The target is competence protein ComFB from Candidatus Lambdaproteobacteria.

Target sequence: MVLKTNRYLINGRSLERIRNICELMVIESIKKVMNEYPSFDQCSMCVEDVYALALSRIPATYAHLGSIILNKEVTDEDVESVVRFAITQVADHPKHN

Starting antibody Fv, numbered sequentially along each chain: VH: EVQLEQSGAELMKPGASVKISCKATGYTGSFSLIEWIKQRPGHSLEWIGEIKAKDGKTYYNEKVKGKVTFTADASSNTAYMQLSSLTSEDSAVYYCARPSARGDYWGQGTTLTVSS VL: DIELTQSPATLSVTPGDSVSLSCRASQSILFMLHWYQQKSHESPRLLIKYEDERLSGIPSRFSGSGSGTDFTLSINSVETEDFGVYFCQQRYNRARTFGGGTKLDIK

The two are predicted to dock like this:
Amino acid sequence: MVLKTNRYLINGRSLERIRNICELMVIESIKKVMNEYPSFDQCSMCVEDVYALALSRIPATYAHLGSIILNKEVTDEDVESVVRFAITQVADHPKHN
Amino acid sequence: EVQLEQSGAELMKPGASVKISCKATGYTGSFSLIEWIKQRPGHSLEWIGEIKAKDGKTYYNEKVKGKVTFTADASSNTAYMQLSSLTSEDSAVYYCARPSARGDYWGQGTTLTVSS
Amino acid sequence: DIELTQSPATLSVTPGDSVSLSCRASQSILFMLHWYQQKSHESPRLLIKYEDERLSGIPSRFSGSGSGTDFTLSINSVETEDFGVYFCQQRYNRARTFGGGTKLDIK
Repeated sequence: MVLKTNRYLINGRSLERIRNICELMVIESIKKVMNEYPSFDQCSMCVEDVYALALSRIPATYAHLGSIILNKEVTDEDVESVVRFAITQVADHPKHN
Repeated sequence: EVQLEQSGAELMKPGASVKISCKATGYTGSFSLIEWIKQRPGHSLEWIGEIKAKDGKTYYNEKVKGKVTFTADASSNTAYMQLSSLTSEDSAVYYCARPSARGDYWGQGTTLTVSS
Repeated sequence: DIELTQSPATLSVTPGDSVSLSCRASQSILFMLHWYQQKSHESPRLLIKYEDERLSGIPSRFSGSGSGTDFTLSINSVETEDFGVYFCQQRYNRARTFGGGTKLDIK
């Protein structure tokens, strides 16, 4: 990140690497399943809506990027289910036709 | 407002084939998913599968593979389900349904009777 | 396939009673459960989607709760129009399945 003023600092310690680890799971799941929805609008705004909606329905797990998480509460299958739900919800309310 | 109208009751002999229609009226969107559900008398509902009406992509319940074929005609907003090699186990009410974020739309059901 | 077990099979009540209908999944389905009502000679009607989201026009006496594997449909103060069969459905995966139903009868 190339910001002049980094708002993620406390006493010089950067918080930018503390992330909800489910973010990457959701991203990979979207890539995996979106070909099942060839009619779905895949513009950046629709993809962003799916990403945000899916993350809102998955319990968050915040950790340093690269940490080993021994007790994940959600599986890849769970995330895939939520992503399919999110695509369906966004597709039912399209503003792009 | 979307309404689903199914074709009328069918009385068929074993071994025959039948095609049930589901016509959507009041539909304004170009993308529609149609699900098909079976209910035998005194039994629960059984999901048969789905068709994405615009591109014709289908998914079938494994239990009905080879029995059922879905098609759709986008110009008439009509989905079809064909059942082949009918047996008495195919006697049921068949529903089409369109799931939506705001609710489900269900057809009135089509009764199929297969009698020897 | 994900199996949904509904209990009891039949529930006999007097109008005004409050009841709870159970649906148990063979594996976690998160919040991905719908509840349907089917009256005699009618198509099923969706009451509750995704565990607890009541559809517009459904009376507030209906509510859904639970998560994971155990789900409940509650009806506060049953009315005469509520008698019929109630089905749960999972939408967690593409091979959607229904429970066996609970028949709500007048006592």

Every structure and outcome here is a computed prediction, untested by experiment.

## Trial 1: heavy 52

Heavy K52 rests against target Y37 and hydrogen-bonds to the backbone of target E36. What happens with K to F at position 52?

The predicted gain is large, making this the best design so far. F52 gives up the bond but stays against Y37, plausibly a better partner for a ring than for a charged side chain. Heavy F31 also gains target Y37 and I87, and heavy D55 bonds to target S39.

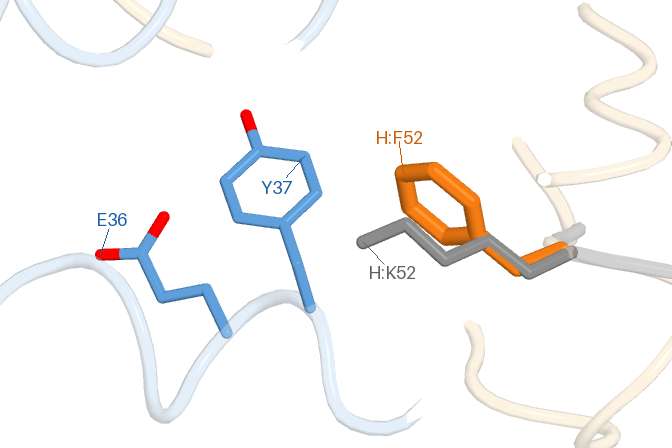
Heavy K to F at position 52, with the old side chain gray, the new one orange, and target E36 and Y37 blue. In every panel, a dashed line is a polar contact in that particular model; the text counts only contacts that most of the models share.

## Trial 2: light 92

Light Y92 lies against target E77, D78 and S81, hydrogen-bonding to the last two. How does Y to E at position 92 fare?

It ranks far worse, and the binder cannot be placed reliably. Glutamate removes the ring and probably repels the two target acids.

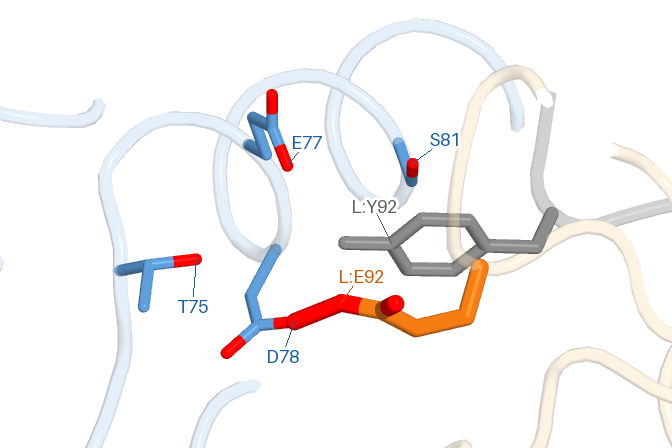
Light Y to E at position 92, with target E77, D78 and S81.

## Trial 3: light 30

Light L30, in CDR-L1, touches target D78. What about L to P at position 30?

The variant is expected to be a much weaker binder. Its placement is uncertain, but proline's rigid backbone may distort the loop.

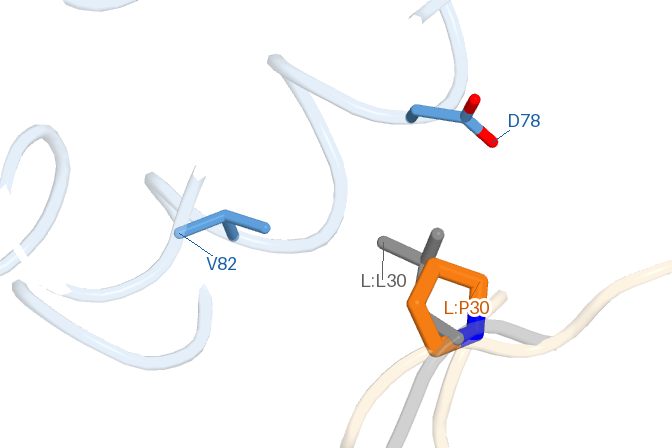
Light L to P at position 30, overlaid on the earlier pose, with target D78 and V82.

## Trial 4: heavy 30 and 31

Heavy S30 bonds to the backbone of target A91, while heavy F31 touches target Y37, F40, I87 and A91. What comes of S to N at position 30 with F to Y at position 31?

The ranking hardly moves, and neither is kept. N30's backbone bonds to target S39, and Y31 meets target Y37, T88 and A91, apparently an even trade.

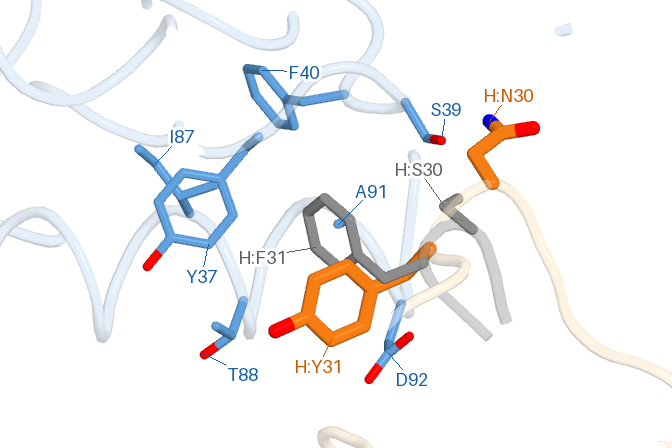
Heavy S to N at position 30 and F to Y at position 31, with target Y37, S39 and A91.

## Trial 5: heavy 100 and light 93

Heavy S100 grazes target D92, and light N93 has no steady partner. What follows from S to T at position 100 with N to R at position 93?

The pair is superior by the score, and both mutations join the best design so far. T100 still only grazes D92, while R93 forms a salt bridge with target E77. Heavy Y27 gains a bond to D92, and heavy F31 leaves target I87. The charge pairing is a plausible cause, though neither mutation is tested alone.

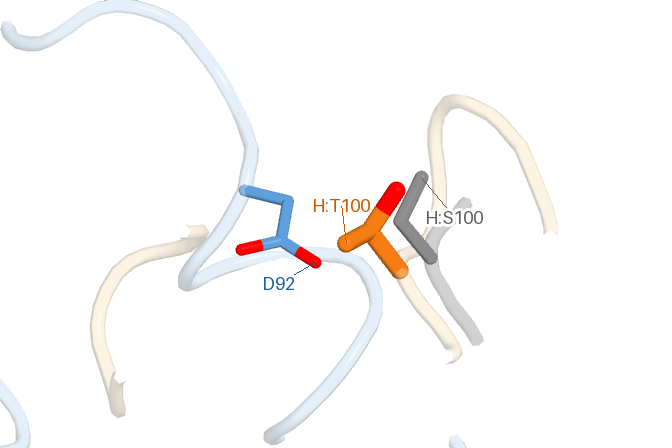
Heavy S to T at position 100, with target D92.

## Trial 6: heavy 101

Heavy A101, in CDR-H3, touches target Q89 and D92, its backbone bonding to D92. Does A to R at position 101 matter?

Predicted binding is about the same, so alanine stays. R101 keeps those contacts, reaches target H93 and bonds to Q89's backbone. Immobilizing a long side chain may offset these additions.

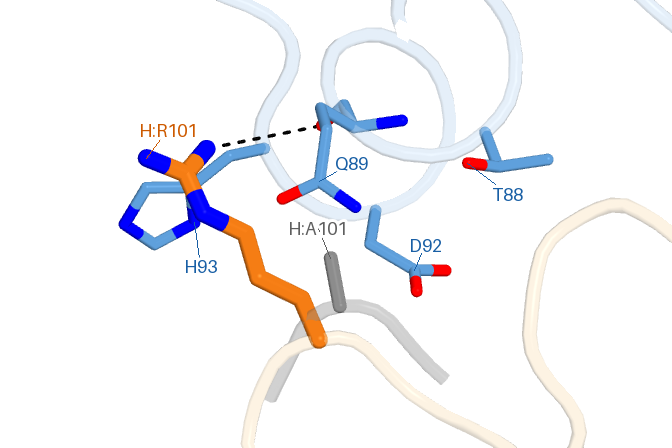
Heavy A to R at position 101, with target Q89, D92 and H93.

## Trial 7: heavy 30 and 101

Heavy S30 bonds to target A91 and D92, and heavy A101 meets target Q89 and D92. What if S to K at position 30 accompanies A to R at position 101?

This ranks about level and is set aside. K30 touches target F40 and A91 without serine's bonds, while R101 adds a bond to target H93. Both positions seem to have room for long side chains.

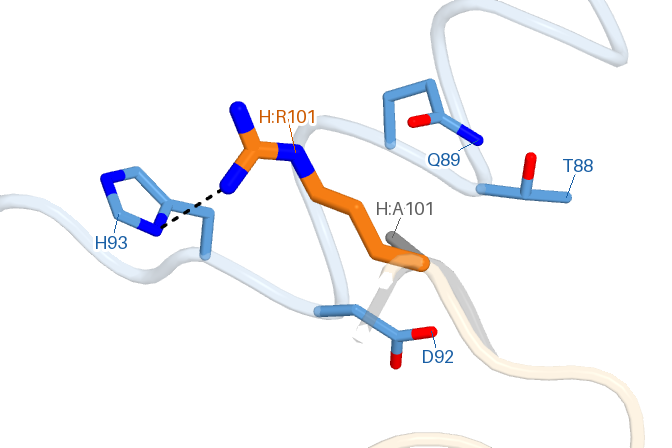
Heavy A to R at position 101, with target T88, Q89, D92 and H93.

## Trial 8: light 31 and 50

Light F31 and Y50 both press against target F85, and F31 also meets target R57. Where do F to G at position 31 and Y to I at position 50 lead?

They bring a large predicted loss, with no dependable pose. Removing the rings around F85 probably dismantles a hydrophobic cluster, though each mutation's share is unknown.

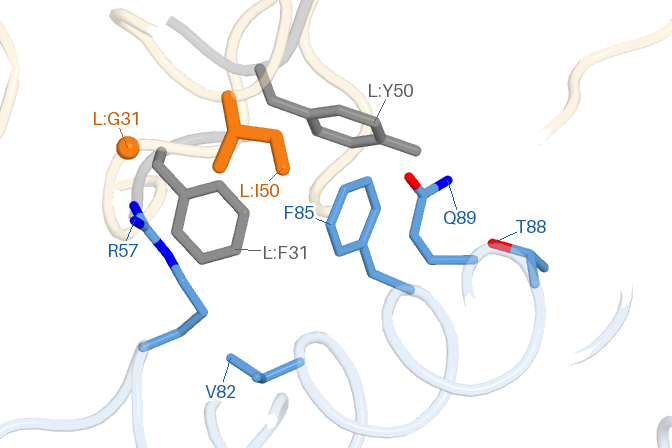
Light F to G at position 31 and Y to I at position 50, with target R57 and F85.

## Trial 9: heavy 57

Heavy K57, in CDR-H2, leans on target P38. How does K to L at position 57 compare?

It is inferior by the score. L57 still touches P38, while heavy Y27 loses its bond to target D92 and heavy F31 regains target I87. The local contacts do not explain the result.

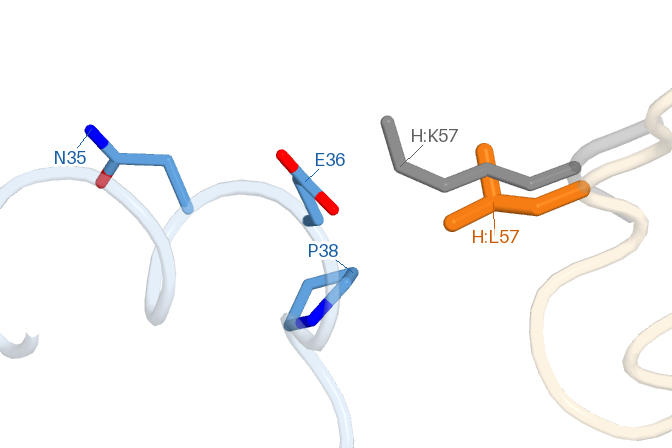
Heavy K to L at position 57, with target N35, E36 and P38.

## Trial 10: light 92

Light Y92 spans target E77, D78 and S81. What does Y to S at position 92 do?

The design is less likely to bind, by the model. S92 merely brushes S81, and light R93 gains a salt bridge with D78. Serine seems too small to replace the ring and its bonds.

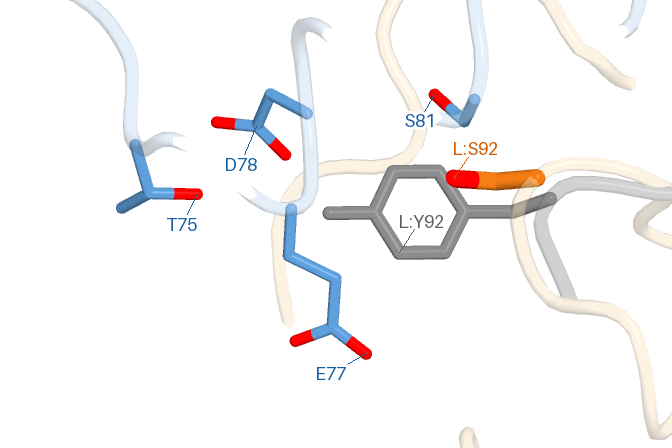
Light Y to S at position 92, with target E77, D78 and S81.

## Trial 11: heavy 33 and 57

Heavy L33 has no steady target contact, and heavy K57 touches target P38. What about L to R at position 33 with K to T at position 57?

There is no clear predicted change, and neither is adopted. R33 skims target Y37 and T88, and T57 skims P38. Other gains may compensate: heavy D55 and Y59 bond to the target backbone at S39 and E36, respectively, and heavy R102 meets target H93.

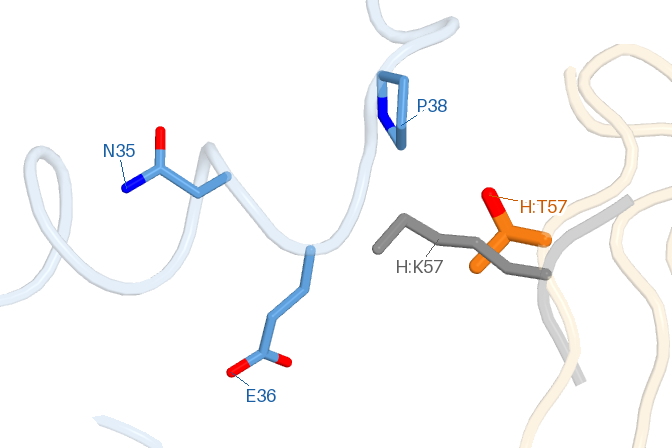
Heavy K to T at position 57, with target N35, E36 and P38.

## Trial 12: heavy 57 and 101

Heavy K57 meets target P38, and heavy A101 meets target Q89 and D92. How do K to T at position 57 and A to R at position 101 combine?

They rank about even with the best design so far, which stands. R101 reproduces alanine's contacts, T57 scarcely reaches P38, and heavy D55 bonds to the backbone of target S39. Lysine's charge appears dispensable, at least in these combinations.

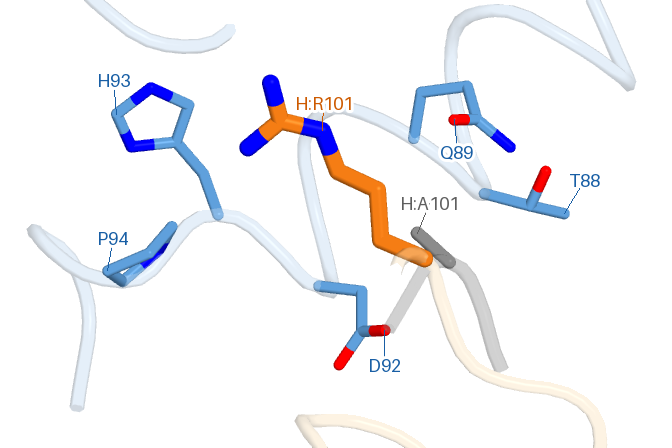
Heavy A to R at position 101, with target Q89, D92, H93 and P94.

## Trial 13: light 92

Light Y92 covers target E77, D78 and S81, bonding to both D78's side chain and its backbone. What results from Y to T at position 92?

A much weaker binder is expected. T92 retains only a backbone bond to S81, and the pose shifts. Light F31 gains target V82 and light R93 pairs with D78, but heavy Y27 and S30 lose their respective bonds to target D92 and A91. Tyrosine may help position the whole binder.

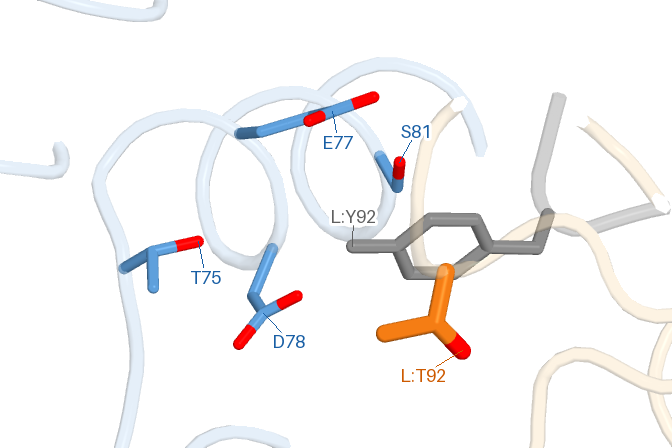
Light Y to T at position 92, with target E77, D78 and S81.

## Trial 14: heavy 55

Heavy D55 touches target P38 and hydrogen-bonds to target S39. What is the effect of D to T at position 55?

It ranks far worse. T55 keeps P38 but loses the bond, heavy F31 leaves target S39 and F40, and heavy Y27 loses its bond to target D92. Aspartate may help seat the heavy chain against this target loop.

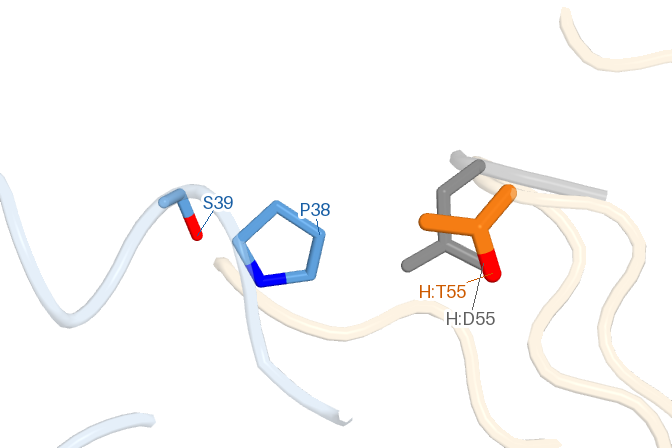
Heavy D to T at position 55, with target P38 and S39.

## Trial 15: light 30 and 93

Light L30 touches target D78, and light R93 pairs with target E77. What happens with L to A at position 30 and R to Q at position 93?

Binding is far less likely, by the model, and no trustworthy pose emerges. Lost bulk, lost charge or both could be responsible.

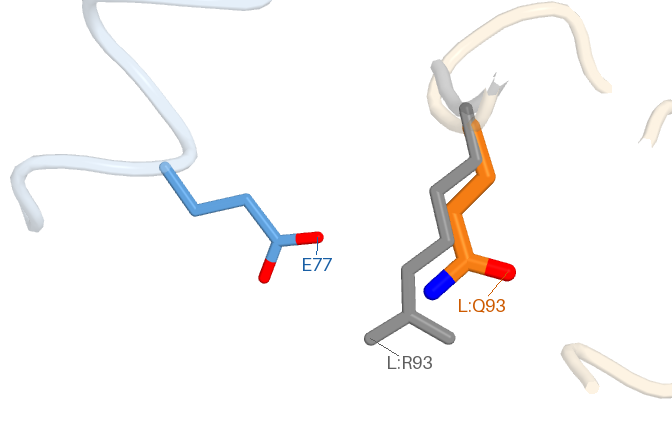
Light R to Q at position 93, overlaid on the earlier pose, with target E77.

## Trial 16: heavy 30

Heavy S30 hydrogen-bonds to target A91 and D92. What does S to K at position 30 do alone?

It is comparable by the score, so serine stays. K30 touches A91 without either bond. Heavy F31 and F52 gain target P38, perhaps compensating, as heavy K57 leaves it. Heavy D55 loses its bond to target S39, so that bond alone probably does not explain trial 14.

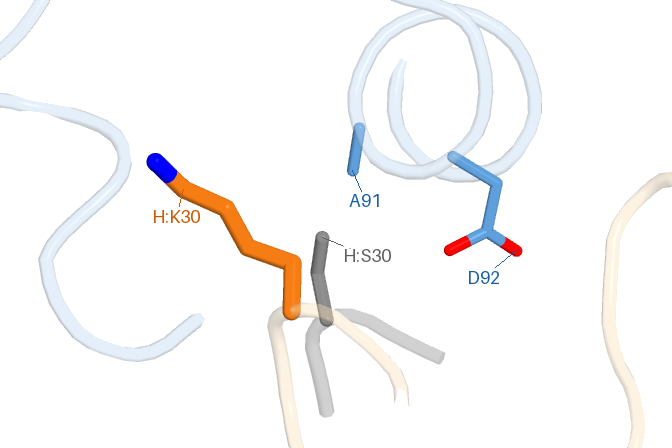
Heavy S to K at position 30, with target A91 and D92.

## Trial 17: light 31

Light F31 sits against target R57 and F85. How does F to I at position 31 turn out?

The predicted loss is large, and the binder's placement is unresolved. Isoleucine is hydrophobic too, so the site probably favors a flat ring against the target's arginine and phenylalanine.

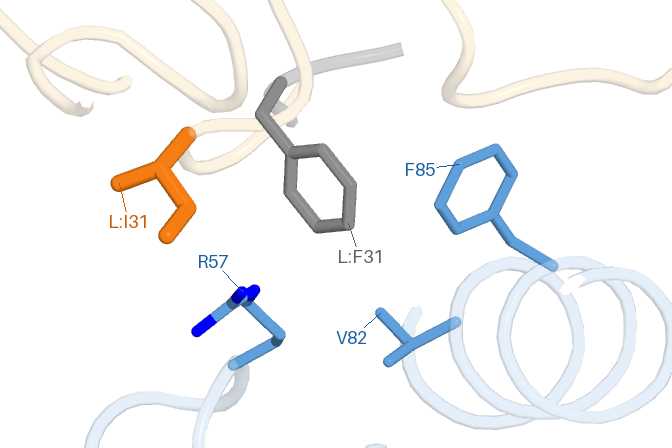
Light F to I at position 31, with target R57, V82 and F85.

## What the target favors

The overall best design carries heavy K to F at position 52, heavy S to T at position 100 and light N to R at position 93. It ranks far better than the start, with moderate confidence in its predicted interface.

Final sequence: VH: EVQLEQSGAELMKPGASVKISCKATGYTGSFSLIEWIKQRPGHSLEWIGEIFAKDGKTYYNEKVKGKVTFTADASSNTAYMQLSSLTSEDSAVYYCARPTARGDYWGQGTTLTVSS VL: DIELTQSPATLSVTPGDSVSLSCRASQSILFMLHWYQQKSHESPRLLIKYEDERLSGIPSRFSGSGSGTDFTLSINSVETEDFGVYFCQQRYRRARTFGGGTKLDIK

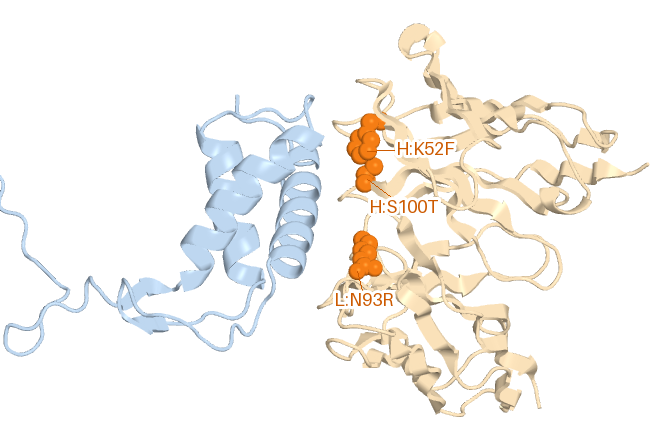
The final complex, with the target pale blue, the binder pale orange and the mutated side chains as orange spheres.

The predictions favor aromatic rings at three sites: heavy F52 and F31 around target Y37, light F31 and Y50 around target F85, and light Y92 across target E77, D78 and S81. Beside these, they favor aspartate at heavy 55, leucine at light 30 and, probably, a positive charge at light 93 facing target E77.

Longer side chains at heavy 30 and 101 bring no predicted benefit. The predictions argue against replacing light Y92 with small or acidic residues, removing the ring at light 31, and introducing proline at light 30, threonine at heavy 55 or leucine at heavy 57.